# Side-chain changes in a minibinder against a Pseudoalteromonas phage tail assembly protein

The site on this phage tail assembly protein from Pseudoalteromonas is largely nonpolar, with asparagines and acidic residues among its leucines, valines and alanines. A binder has to cover that greasy surface, which spans helices and loops, while accommodating the polar groups. All structures and binding effects described here are computed predictions, not laboratory measurements.

Target sequence: MSKPEFKTVKLETPIARGEKTIEEIQLRKPKAGELRGLSLSDLLNLDVNAVTALLPRISDPILTKHDIDDLELDNLVTLAGEAANFFVPKSLKV

Starting design: SNNMTLKEKTEEYKKELDEIIANSKSNKELLEKLKLLHKRFFETMKVTARRGLATLEDVEEGFGFANDIYQLSKVVLGRVEAEEAAAQ

Folding the sequences together gives this model.
């Protein structure tokens, strides 16, 4: 089987989890099943509801709904952008 | 200035987008400038959010503008590809 494509995302504002912090999140390229119920158009438009539904399905460590609801805005921008970037053709990436 | 909110920055970027569209001399030049504008705008969103100069509403508006740039870049890419095919 081919190796899954991952993107390591560095968080400028670490997420607190008990006494530990999360400073990096690995996002996996979504498979078709993980897009169930989500619109590609909404994801490319960075619709907050669509992005927050996708992130738990592809993140390691898993970002729960609670983690996402408490995200600092800079982390939301960073994570949303990286998740949407999986759907942007290479010819349109800088 | 470094004290500008994301909302104010977004308005500056919209003006820059208008200038890029008006002044680019080819579809290839336009495409490259759109791709760079998109990348720069995303970094601006991160920076303003980190500095406390953005509301959630500002970020949502910013996401919409970023998508507008992306959608235009798709159209312009199609034009570049058609021009390259016609030149062969």
């Amino acid at each position: 089987m081919s190796k899954p494509e991952f993107k390591t995302v560095k968080l400028e504002t670490p997420i607190a989890r008990g006494e530990k912090t999360i400073e990096e999140i690995q996002l996996r390229k979504p498979k078709a099943g993980e897009l169930r119920g989500l619109s590609l158009s909404d994801l490319l438009n960075l619709d907050v509801n669509a992005v927050t539904a996708l992130l738990p399905r592809i993140s390691d460590p898993i970002l729960t709904k609670h983690d996402i609801d408490d995200l600092e805005l800079d982390n939301l921008v960073t994570l949303a952008g990286e998740a949407a970037n999986f759907f942007v053709p290479k010819s349109l990436k800088v | 200035s470094n004290n500008m909110t994301l909302k104010e920055k977004t308005e500056e970027y919209k003006k820059e987008l208008d200038e890029i569209i008006a002044n680019s001399k080819s579809n290839k030049e336009l495409l490259e400038k759109l791709k760079l504008l998109h990348k720069r705008f995303f970094e601006t969103m991160k920076v303003t959010a980190r500095r406390g100069l953005a509301t959630l509403e500002d970020v949502e508006e910013g996401f919409g503008f970023a998508n507008d740039i992306y959608q235009l870049s798709k159209v312009v890419l199609g034009r570049v590809e058609a021009e390259e095919a016609a030149a062969q």

The 88-residue binder meets the target with its second and third helices. Each candidate is made from the best design so far, the incumbent, and compared with it. Mutations always refer to the binder.

## 1. K35F/Y70S

Binder K35, in helix 2, hydrogen-bonds to the backbone of target S91 and lies against L92. Binder Y70, in helix 3, covers target V88, P89 and L92. Binding-wise, the variant is predicted to be severely impaired, and the starting design stays. No reliable bound arrangement emerges. Removing a hydrogen-bond donor and a large ring together may leave this end of the site poorly held.

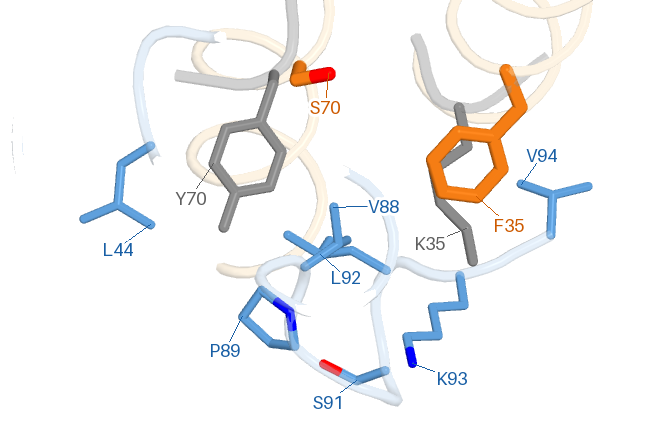
K35F/Y70S near target V88, P89, S91 and L92, with old side chains gray, new ones orange and target residues blue. Only one of the repeated predictions is pictured each time, with dashes for its possible hydrogen bonds; a bond that most other predictions lack is treated as absent in the text.

## 2. F42Y/F63Y

Binder F42 (helix 2) touches target L46, V77 and G81, while binder F63 (helix 3) touches target L46, V48, V77 and A80. The pair counts as a predicted loser for binding and is dropped. Y42 keeps only target G81. Y63 hydrogen-bonds to the backbone of target V77 and G81 but leaves V48. The new bonds may not repay the lost nonpolar contact.

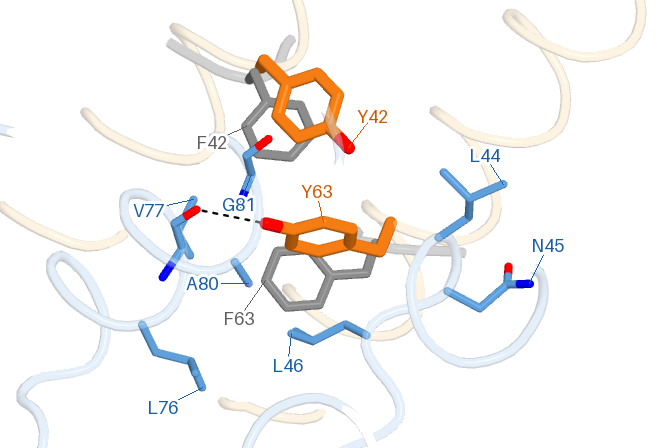
F42Y/F63Y with target N45, L46, V77, A80 and G81.

## 3. K35H/L56V

Binder K35 engages target S91 and L92, and binder L56, in helix 3, rests on target L73. As a result of these mutations, predicted affinity is lost, and neither is kept. H35 contacts target L92 and V94 without the S91 hydrogen bond, and the shorter V56 hardly reaches target L73. Either change could be responsible.

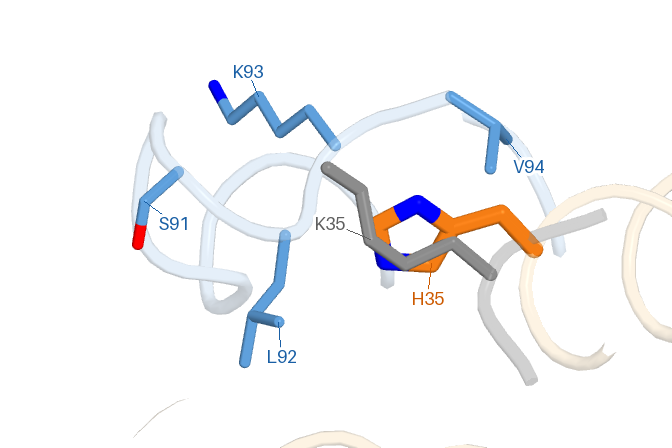
K35H with target S91, L92, K93 and V94.

## 4. Y70L

The ring of binder Y70 lies over target V88, P89 and L92. Modelled binding is essentially unchanged, so the incumbent stands. L70 contacts target L46 and V88, and binder S73 picks up target L92. The position appears to accept a sizeable nonpolar side chain without needing a ring or hydroxyl.

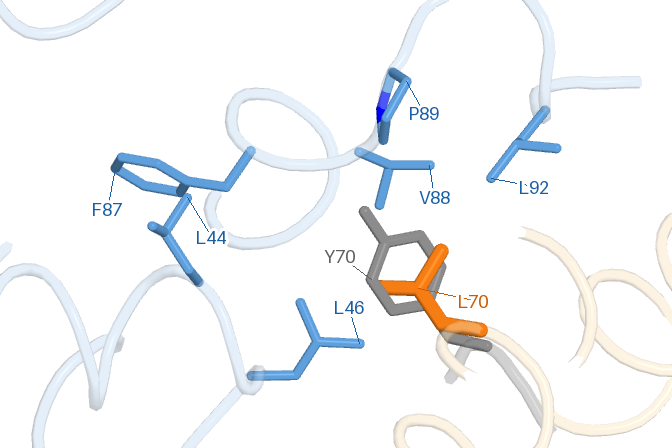
Y70L with target L46, V88, P89 and L92.

## 5. K35I

This mutation replaces the binder lysine that bonds to target S91 and leans on L92. K35I rates as neutral for predicted binding and is not adopted. I35 lies against target L92 and V94. The hydrogen bond therefore seems dispensable, at least when nonpolar contact takes its place.

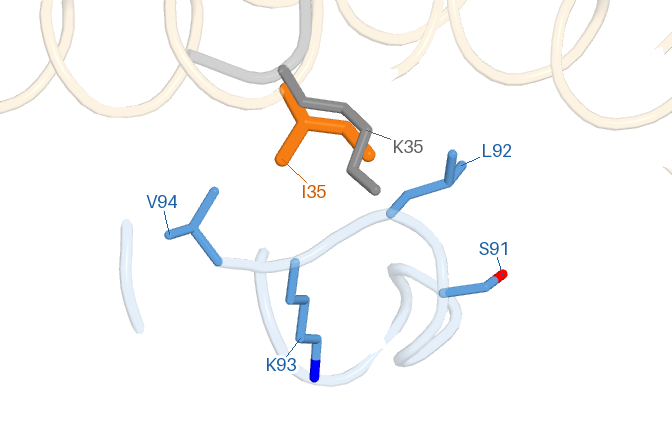
K35I with target S91, L92 and V94.

## 6. L31M/L36I/A54I/N67S

In binder helix 2, L31 grazes target L92 and L36 touches target V94. Binder A54, in the loop between helices 2 and 3, grazes target L73, and binder N67, in helix 3, hydrogen-bonds to target N45. Computed affinity falls, and the set is discarded.

M31 makes no lasting contact, I36 keeps target V94, and S67 bonds to the backbone of target N45. I54 presses on target L73, while binder A49 loses that residue and binder R50 loses its salt bridge to target D74. Crowding at the loop is one possible cause among the four mutations.

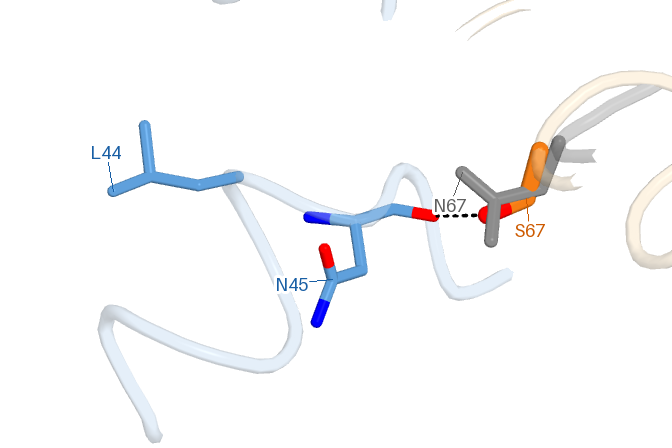
N67S with target L44 and N45.

## 7. H38R

Binder H38, in helix 2, has no persistent contact with the target. The H38R variant is predicted to bind better and becomes the incumbent. R38 only brushes target L46, and binder K35 adds contact with target V94. Arginine offers greater reach and a positive charge, but these small contact changes do not explain the gain.

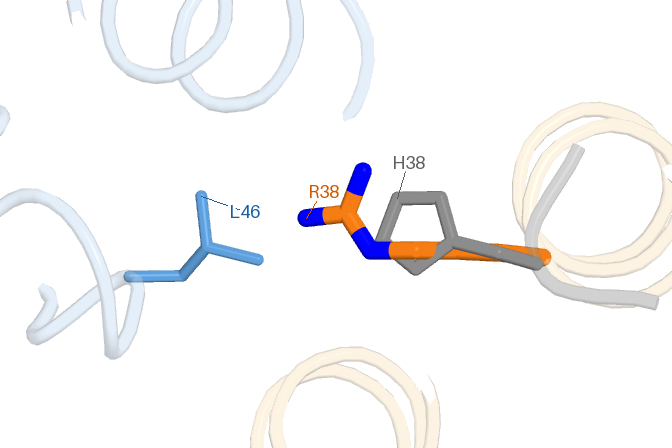
H38R with target L46.

## 8. A54Y

The methyl group of binder A54 makes only glancing contact with target L73. A54Y is a heavy predicted loser for binding and is rejected. Y54 settles against target L73, and binder R50 gains a salt bridge to target E12. However, binder K46, A49 and R50 lose their packing against target V77, L73 and D74, respectively. The ring probably wedges the end of helix 2 out of position.

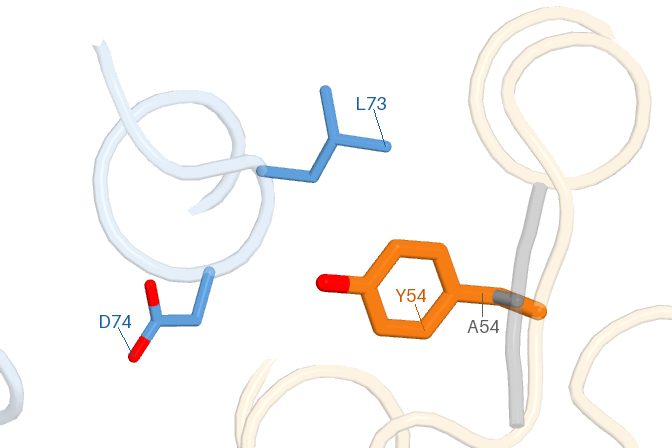
A54Y with target L73 and D74.

## 9. K35D/F42Y

In the incumbent, binder K35 engages target S91, L92 and V94, and binder F42 touches target L46 and G81. With these mutations, predicted affinity drops sharply, so neither is retained. D35 scarcely reaches target S91 and L92, Y42 keeps only target G81, and binder F63 loses target L46. A short, charged aspartate plausibly suits the nonpolar L92/V94 patch poorly, although its effect is not isolated.

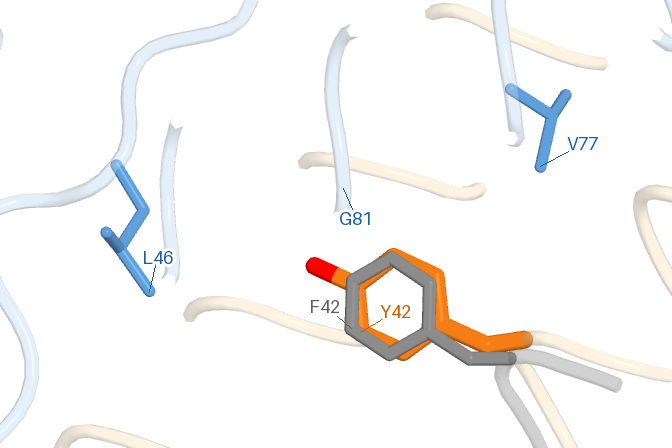
F42Y with target L46, V77 and G81.

## 10. A54I/S73I

Binder A54 lightly touches target L73, and binder S73, in helix 3, lightly touches target L92. Modelled binding is greatly impaired, and the incumbent remains. Each isoleucine makes fuller contact with its target leucine, yet binder L36, K46 and A49 lose target V94, V77 and L73, respectively. The last two losses also accompany A54Y, which suggests crowding at position 54, though S73I may contribute.

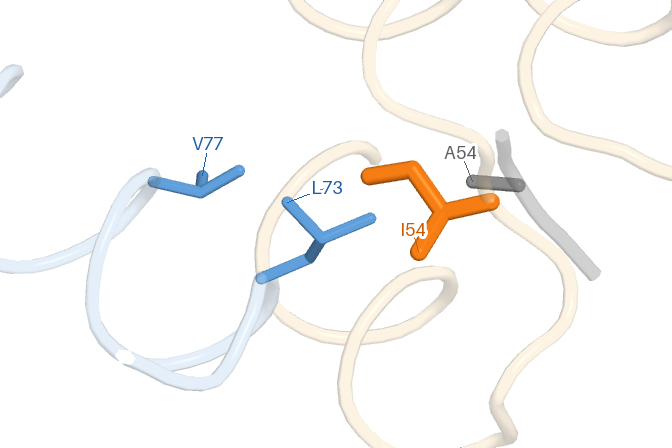
A54I with target L73 and V77.

## 11. F42L/A49L/R50K/S73N

Binder F42 contacts target L46 and G81, and binder S73 grazes target L92. Near the end of helix 2, binder A49 sits against target L73 and D74, and binder R50 against target E12 and D74. The combination is predicted to be a major loser for binding and is set aside. The model finds no dependable placement for the binder. Enlarging the closely apposed A49 could cause a clash, but no single mutation can be blamed.

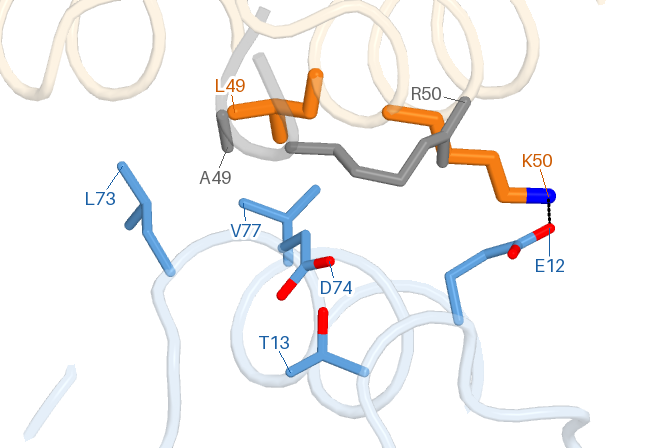
A49L/R50K with target E12, L73, D74 and V77.

## 12. F63Y

Binder F63 occupies the nonpolar center of the site, among target L46, V48, V77 and A80. As a result of F63Y, computed affinity is lost, and phenylalanine stays. Y63 again bonds to the backbone of target V77 and G81 and leaves V48, while binder F42 loses target L46 and G81. Satisfying the hydroxyl seems to reposition the ring at its neighbor's expense, which may also account for candidate 2.

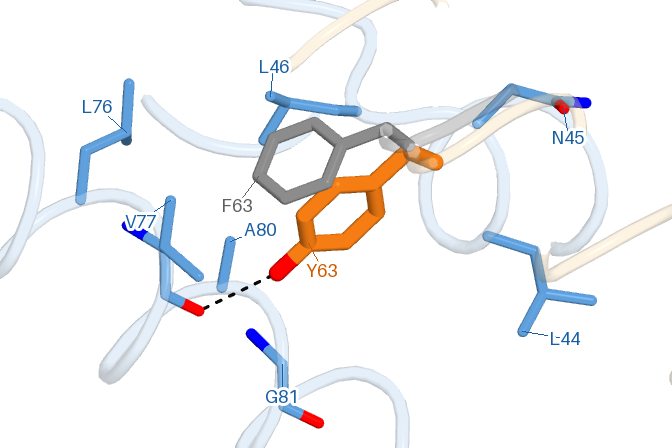
F63Y with target N45, L46, V77, A80 and G81.

## 13. F42Y/L72K

Binder F42 touches target L46 and G81, whereas binder L72, in helix 3, has no stable target contact. Predicted binding is improved, and both mutations join H38R in the incumbent.

Y42 keeps only target G81, and K72 remains out of contact. The hydrogen bond to target N45 passes from binder N67 to Q71, and target L46 exchanges binder F63 for Y70. These shifts offer no clear explanation. Lysine may suit a solvent-facing position, but neither mutation can be credited alone. Y42 is evidently acceptable here, despite appearing in two candidates with weaker predicted binding.

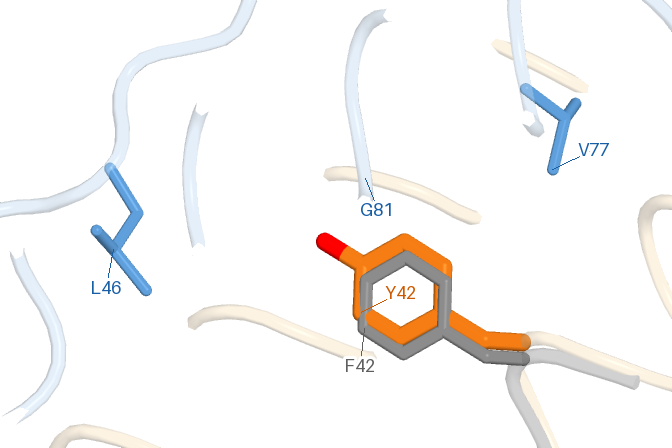
F42Y with target L46, V77 and G81.

## 14. Y70L/K74Y

Binder Y70 now covers target L46, V88, P89 and L92, and binder K74, one helical turn away, touches target L92. The pair is judged neutral for modelled binding and is not carried forward. L70 contacts target L44, V88 and L92, while Y74 takes over target P89 and keeps L92. Much the same surface stays covered, which probably explains the even result.

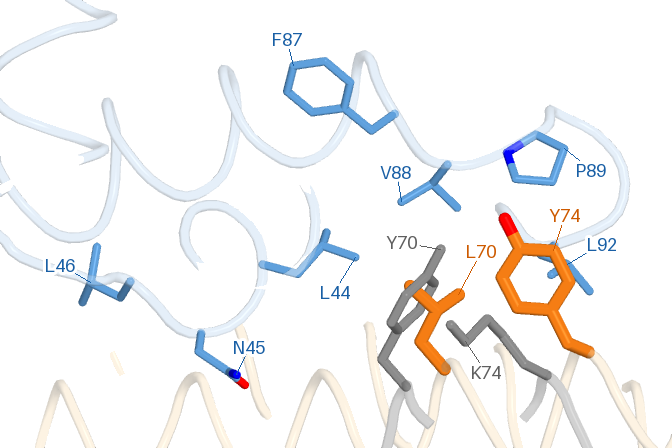
Y70L/K74Y with target L44, L46, V88, P89 and L92.

## 15. A54Y

Binder A54 still only skims target L73 in the current incumbent. With A54Y, a large amount of predicted affinity is lost, and alanine is kept. Y54 contacts target L73 and bonds to the backbone of D74, and binder R38 and K46 gain polar links to target N85 and E82, respectively. However, binder A49 again loses target L73, and binder F63 and Y70 lose target V48 and L46. The added polar interactions apparently cannot offset the disturbed packing.

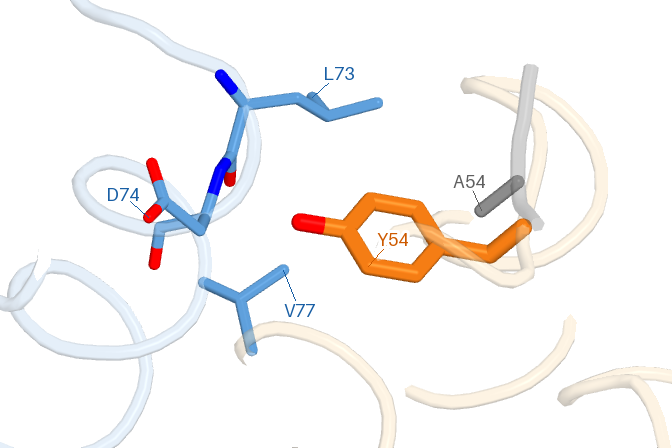
A54Y with target L73, D74 and V77.

## 16. K46H/A54E/L56F/Q71M

Binder K46, in helix 2, now only brushes target D74, V77 and T78. Binder A54 and L56 graze target L73, and binder Q71, in helix 3, hydrogen-bonds to target N45. The variant's computed binding is impaired, and it is not adopted.

H46 touches target E12 and bonds to T78, E54 still grazes target L73, and F56 covers target L73 and L76. M71 touches target N45 without the hydrogen bond. That missing bond, or a new acid near target D74, might contribute, but the contacts do not settle the cause.

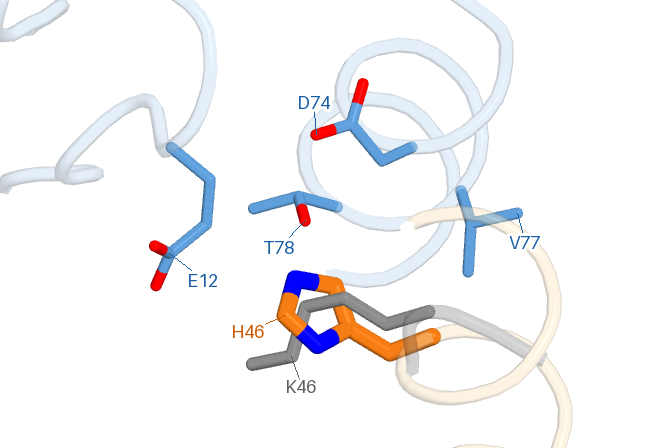
K46H with target E12, D74, V77 and T78.

## 17. A54S/L56Y/Y70L/V80I

Binder A54 and L56 graze target L73, binder Y70 covers target L46, V88, P89 and L92, and binder V80, in helix 3, makes no sustained contact. The set is a predicted winner for binding and becomes the incumbent.

S54 keeps the light touch on target L73, and Y56 lies against target L76 while hydrogen-bonding to N49. L70 retains target L46, V88 and L92, and I80 stays out of contact. Binder R38 now reaches target V88 and the backbone of L92. Y56 is a plausible contributor because it pairs nonpolar contact with a satisfied hydroxyl, but no variant isolates it.

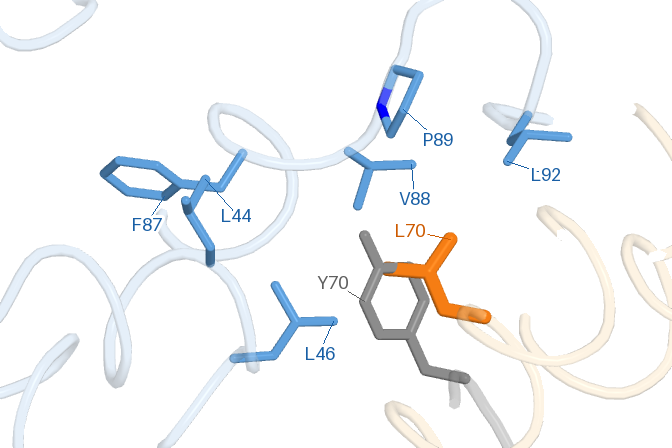
Y70L with target L44, L46, V88, P89 and L92.

## What the target wants from a binder

The best design is candidate 17, which carries H38R/F42Y/A54S/L56Y/Y70L/L72K/V80I. It has a confidently modelled interface and is predicted to bind far better than the starting design.

Final design: SNNMTLKEKTEEYKKELDEIIANSKSNKELLEKLKLLRKRFYETMKVTARRGLSTYEDVEEGFGFANDILQKSKVVLGRIEAEEAAAQ

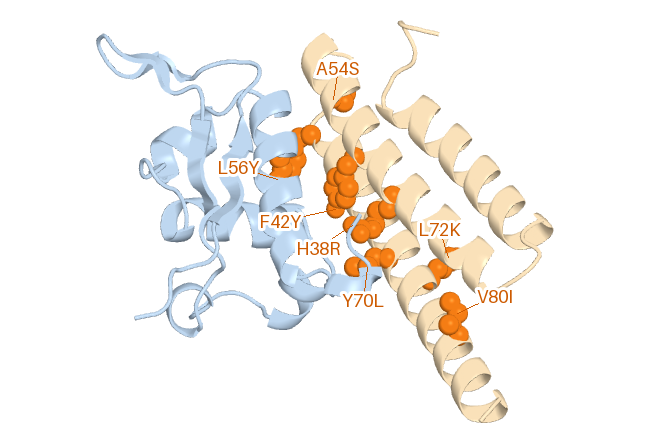
The final complex, with the target pale blue, the binder pale orange and side chains that differ from the start as orange spheres.

At the center, the predictions favor phenylalanine over tyrosine at binder position 63, facing target V48, A80 and G81. Binder position 42 accepts either ring, and binder K46 and V59 cover target V77. Binder N67 supplies a hydrogen bond to target N45.

Around target V88 to V94, the predictions favor leucine or tyrosine at binder position 70 and a side chain with substantial hydrocarbon, such as lysine or isoleucine, at 35. Arginine at binder position 38 is the only mutation shown to improve predicted binding on its own.

Near target L73 and D74, the favored designs keep binder A49 and R50 and a small residue, alanine or serine, at 54. Tyrosine at binder position 56 can bridge target L76 and N49, though its support comes only from a combination.

The predictions argue most clearly against bulk at binder position 54 and a hydroxyl on the ring at 63, and more tentatively against aspartate at 35 or serine at 70. On this target, a new contact appears to be a poor trade when it displaces the nonpolar packing around it.